Student: The target is an HTH cro/C1-type domain-containing protein from Bacillota: MEATIGSIIRRKRGEKGISQTRLATRIGRSPQLICDIESGRKKPSIDTLIAIAKELDISLDDIFFRK

The starting nanobody is: QVQLVESGGGPVEAGGSLRLSCAASGRTLSTYLVAWFRQAPGKEREFLSVLLPDGVIASIADSVKGRFTMSRDPAKITVYLQMNGLKPEDTAVYYCAALNEWPTSYILRREDFDDWGQGTQVTVSS

Predicted starting complex, target first:
């Protein structure tokens, strides 16, 4: 079963010990949006994903379909 | 949805260069992830390179690394594919594709792109 983008975000945020509210504040978004993305209720816009990835040190280079 | 139009294709001699353009009709690509693909006769559509809205080239296929690069002109809402050192095996129809939301799956695939151009033919003669 493939990991979801939301599950990756939740895991990386947990590893850094950052609440959804703190992450949302740092990237200028609402806590509800972070919750919706992590749960899979909403797809992130590309700009939002880039902001999250920068904050959580998620590499987008590893996620393209090479394998 | 966004309507994409590729341009800049044509015949070129081996070793030559071309720059392809991808532009959206009636909309900016400033918030889009944009990718280039190509399809040679009888082959599957092959991923080449992807450019994030912040200007970072996030991935590039090994077959074209060092020869092809992407850039964009934010003032003109145009994304480019610069192709250098062209070889006969680069002959294909070249497509741009765009995406403004990341799919649910962590892995980004060709099938996740909803917006495609009609393609531009590149023909490299020996």

Tutor: Every structure and binding change here is a computational prediction, not a measurement.

Student: Numbering sequentially along each chain, what's the binding verdict on the nanobody edits S105K and R110L?

Tutor: Indifferent: no real change is predicted, so the starting design remains the parent. Both sit in CDR3, the third binding loop. Ser105 hydrogen-bonds to target Glu2, whereas Lys105 only rests against it, forming no salt bridge despite the opposite charge. Arg110 grazes target Phe65 and Leu110 finds no lasting contact, so little seems to be at stake there.

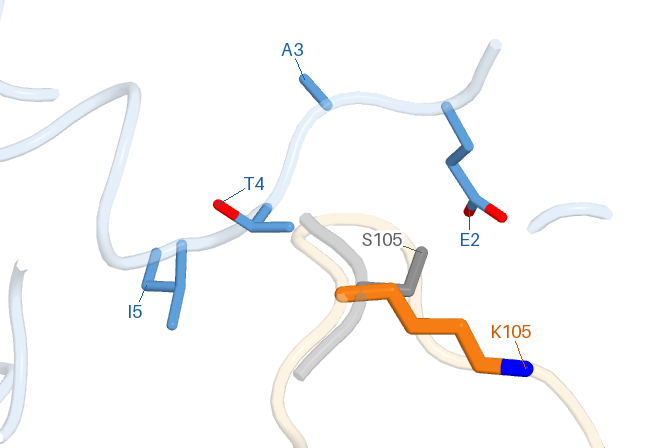
S105K is shown with the old side chain in gray, the new one in orange, and target Glu2, Ala3, Thr4 and Ile5 in blue. Throughout, dashed lines are the polar contacts of just the one model drawn; the description keeps to bonds found in a majority of the models.

Student: Compare the V56R, S59E variant with the parent: which binds more tightly?

Tutor: The variant is predicted to, and it becomes the parent. In CDR2, Val56 has no stable contact, while Arg56 brushes target Leu60 and Asp61. Ser59 only skims target Phe64, but the longer Glu59 lies against target Asp62 and Phe64 and hydrogen-bonds to the backbone of Ile63 and Phe64. Those bonds may outweigh repulsion from Asp62, though neither edit is tested alone. Nearby, binder Asp54 replaces Leu52 against target Ile50.

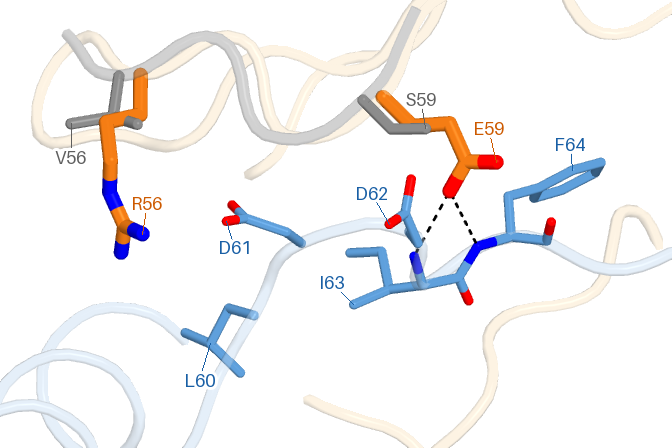
S59E and V56R are shown beside target Leu60 through Phe64.

Student: Would swapping the parent for the R109I variant improve our hit?

Tutor: No, it's a predicted setback. Arg109 in CDR3 lightly touches target Phe64 and Phe65, and Ile109 keeps only the touch on Phe65. Such faint contacts explain little, although a long, charged side chain may suit this edge of the interface better.

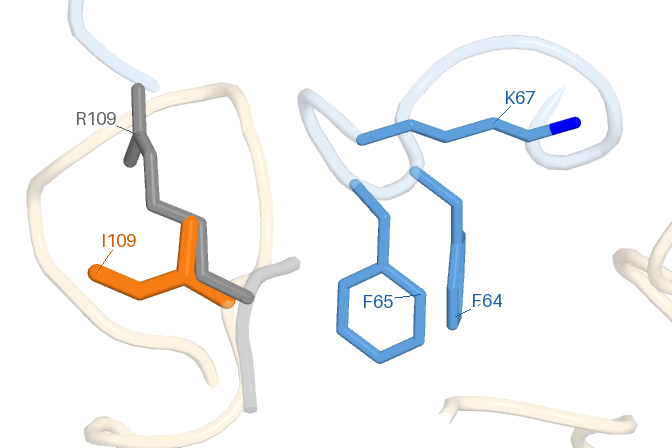
R109I is shown with target Phe64, Phe65 and Lys67.

Student: What's the verdict on E101K with Y106Q?

Tutor: Unfavorable: weaker predicted binding. In CDR3, Glu101 lies against target Lys43, while Lys101 contacts Pro44 instead, perhaps avoiding the like charge. Tyr106 covers target Ile5 and Ile8 and hydrogen-bonds to the backbone of target Ser59; Gln106 retains only Ile8. Either the charge reversal or the missing ring could be responsible.

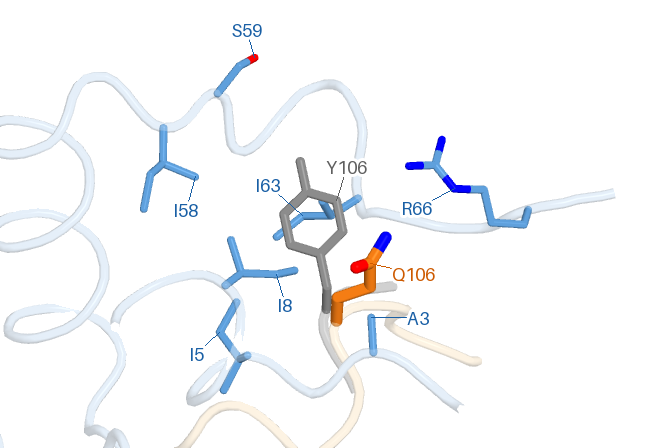
Y106Q is shown among target residues including Ile5, Ile8 and Ser59.

Student: Which binds more tightly, the I107T variant or the parent?

Tutor: The parent, by prediction. Ile107 in CDR3 nestles against target Ile63 and Phe65. Thr107 keeps Phe65 and gains hydrogen bonding to target Glu2, but lets go of Ile63. The new polar contacts apparently don't repay the loss of hydrophobic packing.

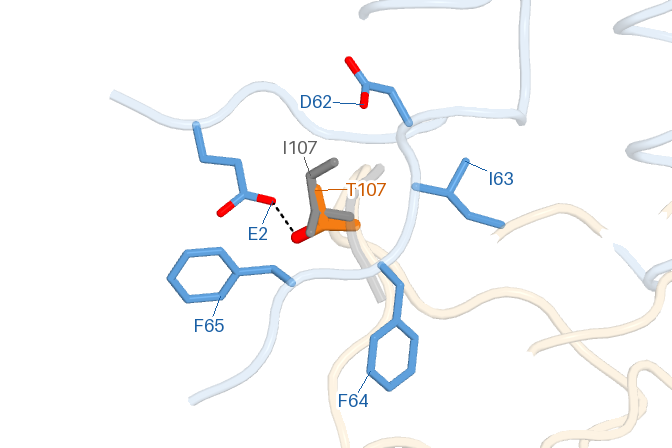
I107T is shown with target Glu2 and Asp62 through Phe65.

Student: Would L52D with N100R be an improvement?

Tutor: No, a large predicted setback. In the parent, Leu52 in CDR2 meets target Leu60, and Asn100 in CDR3 pairs its backbone with that of target Ile46. The variant cannot be placed reliably on the target, so its contacts are unknown. A charge beside a hydrophobic patch could be costly, as could a bulky arginine at the backbone pairing.

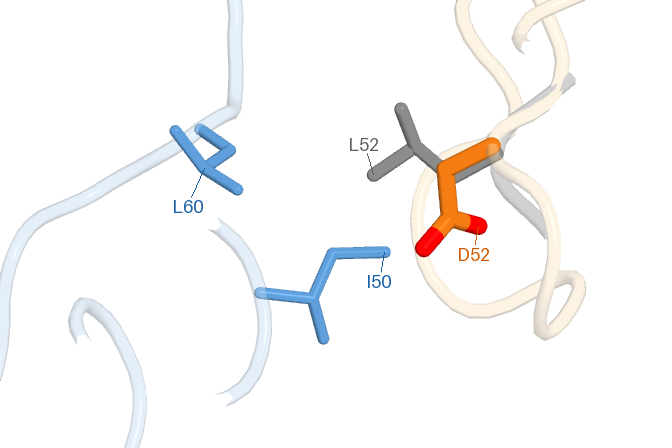
L52D is overlaid on the parent's pose near target Ile50 and Leu60.

Student: What's the binding verdict on P103Y and L108E?

Tutor: Very unfavorable: much weaker computed binding. Within CDR3, Pro103 just reaches target Ile5 and Lys43. Leu108 leans on target Ile63 and makes backbone hydrogen bonds with Ile63 and Phe65. No trustworthy arrangement emerges for the variant. Losing proline's rigidity may reshape the loop, or glutamate may fit poorly among hydrophobic neighbors.

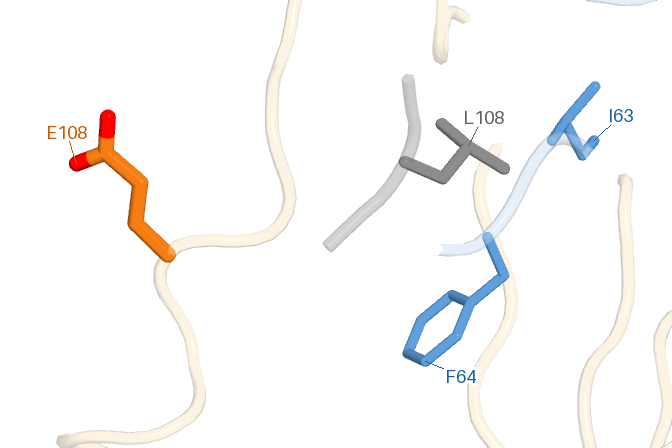
L108E is overlaid on the parent's pose beside target Ile63 and Phe64.

Student: Compare the D54Y variant with the parent: which holds the target more tightly?

Tutor: The parent, by a wide predicted margin. Asp54 in CDR2 sits against target Ile50, and so does Tyr54, so the contacts don't explain the drop. Possibly the loop needs a small polar residue here to keep its shape.

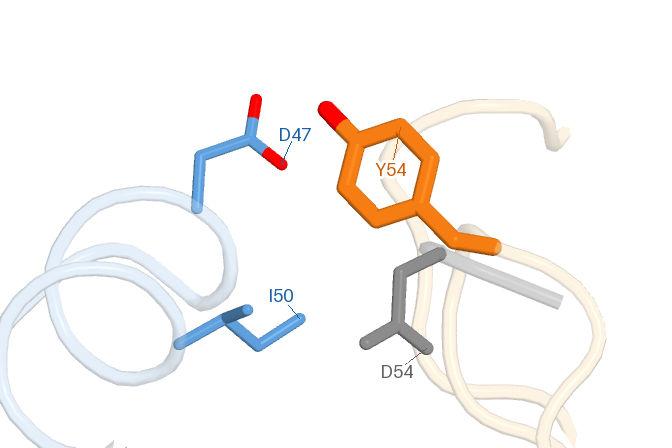
D54Y is shown with target Asp47 and Ile50.

Student: Would trading the parent for the L33I variant help?

Tutor: No, it's a major setback in the model. Leu33 in CDR1 and its replacement both contact target Ile46, but the variant loses the contact between binder Asp54 and target Ile50. Isoleucine branches closer to the backbone, which may disturb the surrounding fit.

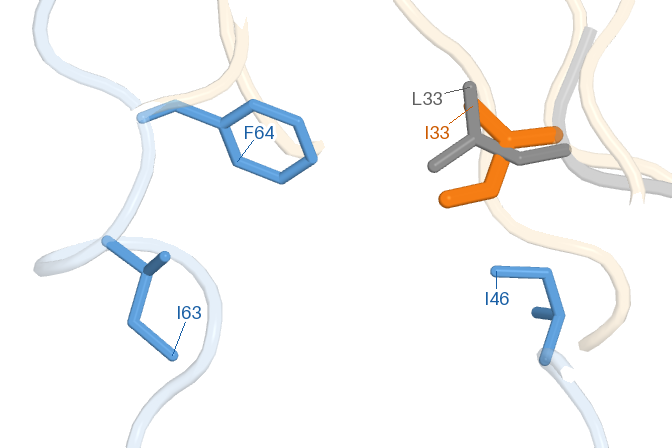
L33I is shown with target Ile46, Ile63 and Phe64.

Student: And the verdict on L33V?

Tutor: Strongly unfavorable: far weaker binding is predicted. Val33 still reaches target Ile46, and binder Leu99 joins it there. However, binder Asp54 parts from target Ile50, and binder Thr104 from target Thr4. Valine and isoleucine both branch at the beta carbon, suggesting that this position needs leucine's shape as well as its hydrophobicity.

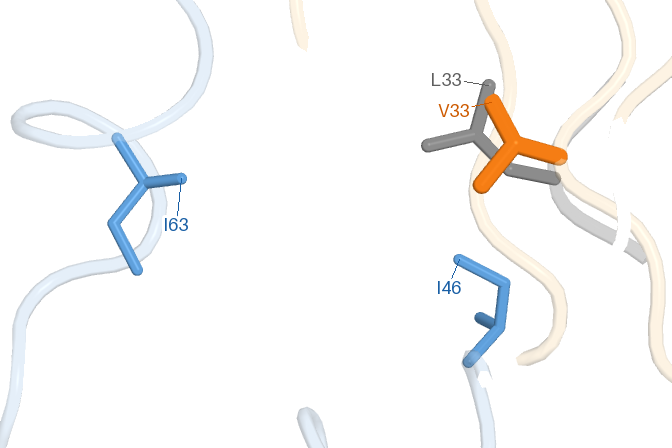
L33V is shown with target Ile46 and Ile63.

Student: Which binds more tightly, the parent or the E101K, L108G variant?

Tutor: The parent is expected to, by far. Its Glu101 meets target Lys43, and its Leu108 lies along target Ile63 and Phe65, while the variant has no dependable placement. Glycine removes a hydrophobic side chain and may loosen a hydrogen-bonded backbone, and lysine may repel Lys43. E101K has now appeared in two losing variants, but never alone.

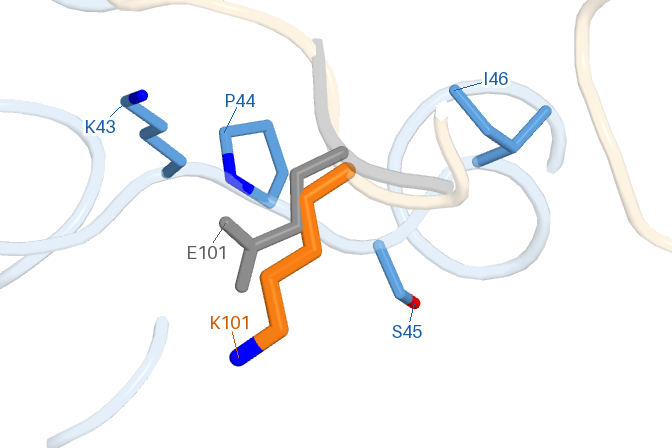
E101K is shown beside target Lys43 through Ile46.

Student: Would swapping in the S105Y variant improve our hit?

Tutor: Yes, a predicted improvement, and it becomes the parent. Ser105 now only brushes target Ala3, Thr4 and Ile5, whereas Tyr105 settles against Glu2 and Thr4. The broad ring plausibly covers surface that serine cannot. Elsewhere, binder Glu101, Tyr106 and Phe113 gain packing against target Pro44, Ser59 and Phe64 respectively, while binder Thr31 leaves target Asp47.

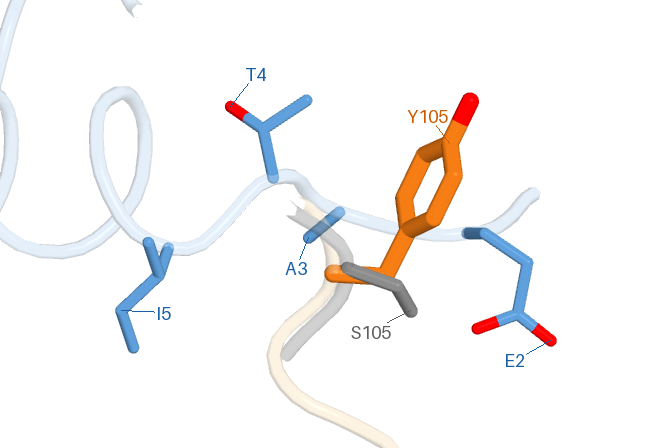
S105Y is shown beside target Glu2 through Ile5.

Student: What's the binding verdict on P103E with Y105H?

Tutor: Unfavorable, with a large predicted loss. The parent has Pro103 lightly against target Ile5 and Lys43, and Tyr105 on target Glu2 and Thr4. The variant's position is too uncertain to assign contacts. Histidine offers a smaller ring, and removing proline may again unsettle the loop, but the effects can't be separated.

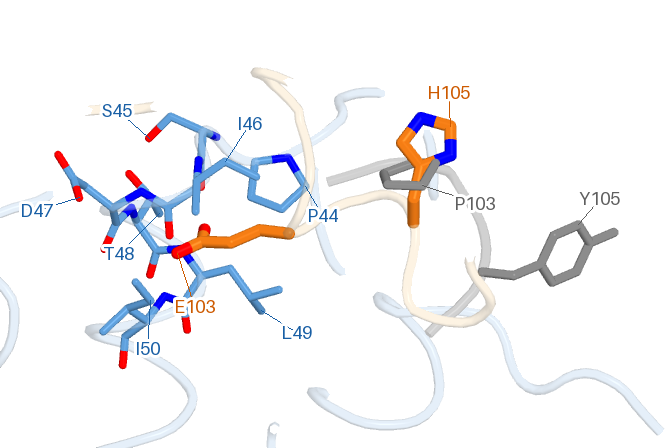
Y105H and P103E are overlaid on the parent's pose with target Pro44 through Ile50.

Student: Compare the D54I variant with the parent: which is tighter?

Tutor: The parent, as modelled. Asp54 contacts target Ile50, but Ile54, though hydrophobic, makes no sustained contact. Binder Arg56 gains a salt bridge with target Asp61, and binder Thr31 regains target Asp47. Against that, binder Glu59 loses its packing against target Asp62 and its bonds to the Ile63 and Phe64 backbone. Together with D54Y, this suggests that aspartate helps position CDR2.

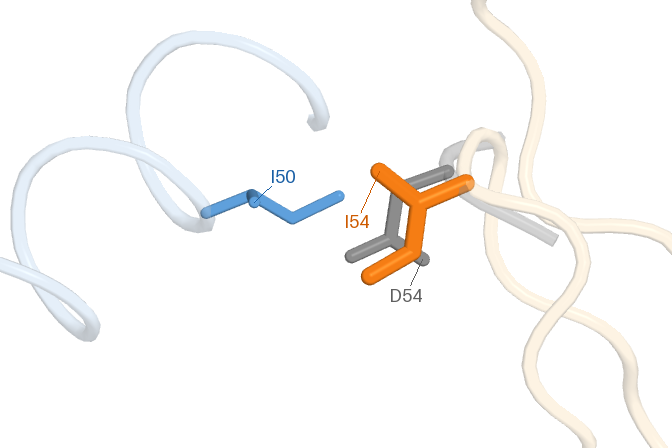
D54I is shown with target Ile50.

Student: Would moving to the W102Y variant improve things?

Tutor: No, a severe setback is predicted. Trp102 in CDR3 sits among target Ile5, Pro44, Ile46, Leu49, Leu60 and Ile63, with a backbone hydrogen bond to Pro44. With tyrosine, no convincing complex emerges. Its smaller ring and polar hydroxyl probably suit this hydrophobic pocket much less well.

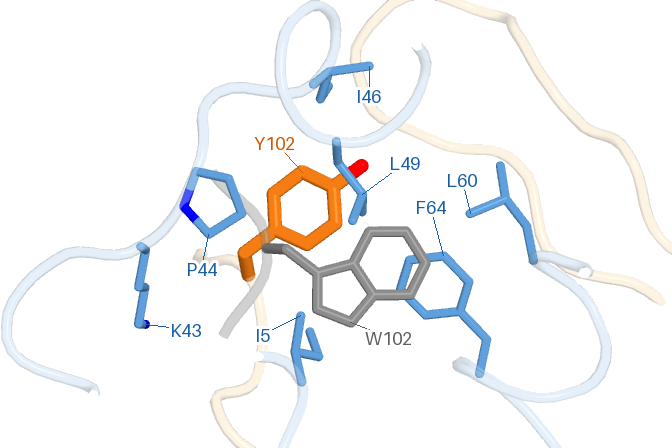
W102Y is shown among target residues including Ile5, Pro44, Ile46, Leu49 and Leu60.

Student: What's the verdict on I107L with L108I?

Tutor: Favorable: stronger predicted binding, so this is the new parent. Leu107 keeps target Ile63 and Phe65 but gives up Phe64. Ile108 preserves the backbone bonds to target Ile63 and Phe65 while losing leucine's packing against Ile63 and Phe64. Binder Val50 gains target Ile63, as binder Tyr106 loses it and binder Phe113 leaves target Phe64. These contacts don't readily explain the gain, which belongs to the pair and may reflect a subtly better fit.

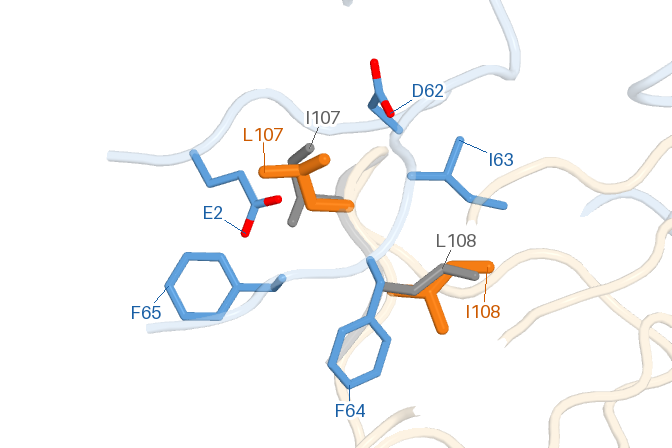
I107L and L108I are shown with target Glu2 and Asp62 through Phe65.

Student: Which binds more tightly, the Y105W, L107Y variant or the parent?

Tutor: The parent is predicted to. Trp105 adds target Ala3 to the Glu2 and Thr4 contacts, and Tyr107 meets target Ile63 and Phe65 just as leucine does. Yet binder Arg109 loses a salt bridge with target Glu2, and binder Glu101 and Tyr106 lose packing against target Pro44 and Ser59 respectively. One or both larger side chains may displace their neighbors.

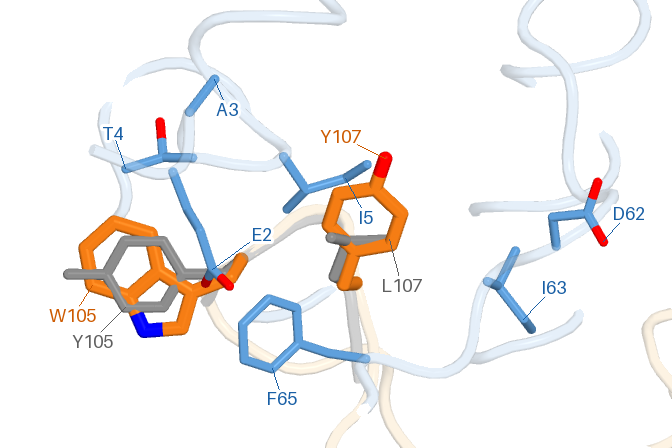
Y105W and L107Y are shown with target residues including Glu2, Ala3, Thr4, Ile63 and Phe65.

Student: Which design comes out best overall?

Tutor: The one carrying V56R, S59E, S105Y, I107L and L108I. Its interface is modelled with confidence, and its predicted binding is far better than the starting design's: QVQLVESGGGPVEAGGSLRLSCAASGRTLSTYLVAWFRQAPGKEREFLSVLLPDGRIAEIADSVKGRFTMSRDPAKITVYLQMNGLKPEDTAVYYCAALNEWPTYYLIRREDFDDWGQGTQVTVSS

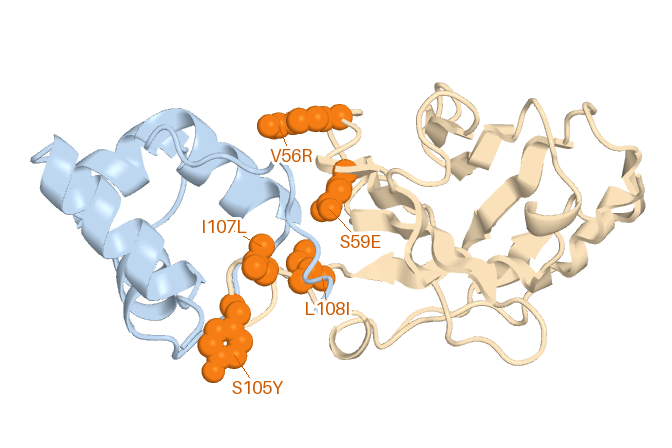
The whole final complex is shown with the target in pale blue, the binder in pale orange, and the side chains that differ from the start as orange spheres.

Student: So what does this target want from a binder?

Tutor: The predictions favor closely fitted hydrophobic packing, framed by backbone hydrogen bonds. CDR3 carries most of it, with Trp102 in the pocket, Tyr105 over target Glu2 and Thr4, and Tyr106 against target Ile5 and Ile8. The aliphatic pair Leu107 and Ile108 follows target Ile63 to Phe65, and Arg109 supplies a positive charge for target Glu2. Outside CDR3, they favor Leu33 against target Ile46, the small Asp54 by target Ile50, and Arg56 together with Glu59, whose side chain bonds to the target backbone.

They disfavor shrinking binder Trp102, beta-branching at 33, and bulky or hydrophobic replacements at 54. Threonine at 107 and isoleucine at 109 also lose ground. Removing Pro103, putting acids at 52 or 108, and reversing the charge at 101 look risky, though that evidence comes only from paired edits. Even among similar side chains, shape appears to matter, and a new contact can cost better ones nearby.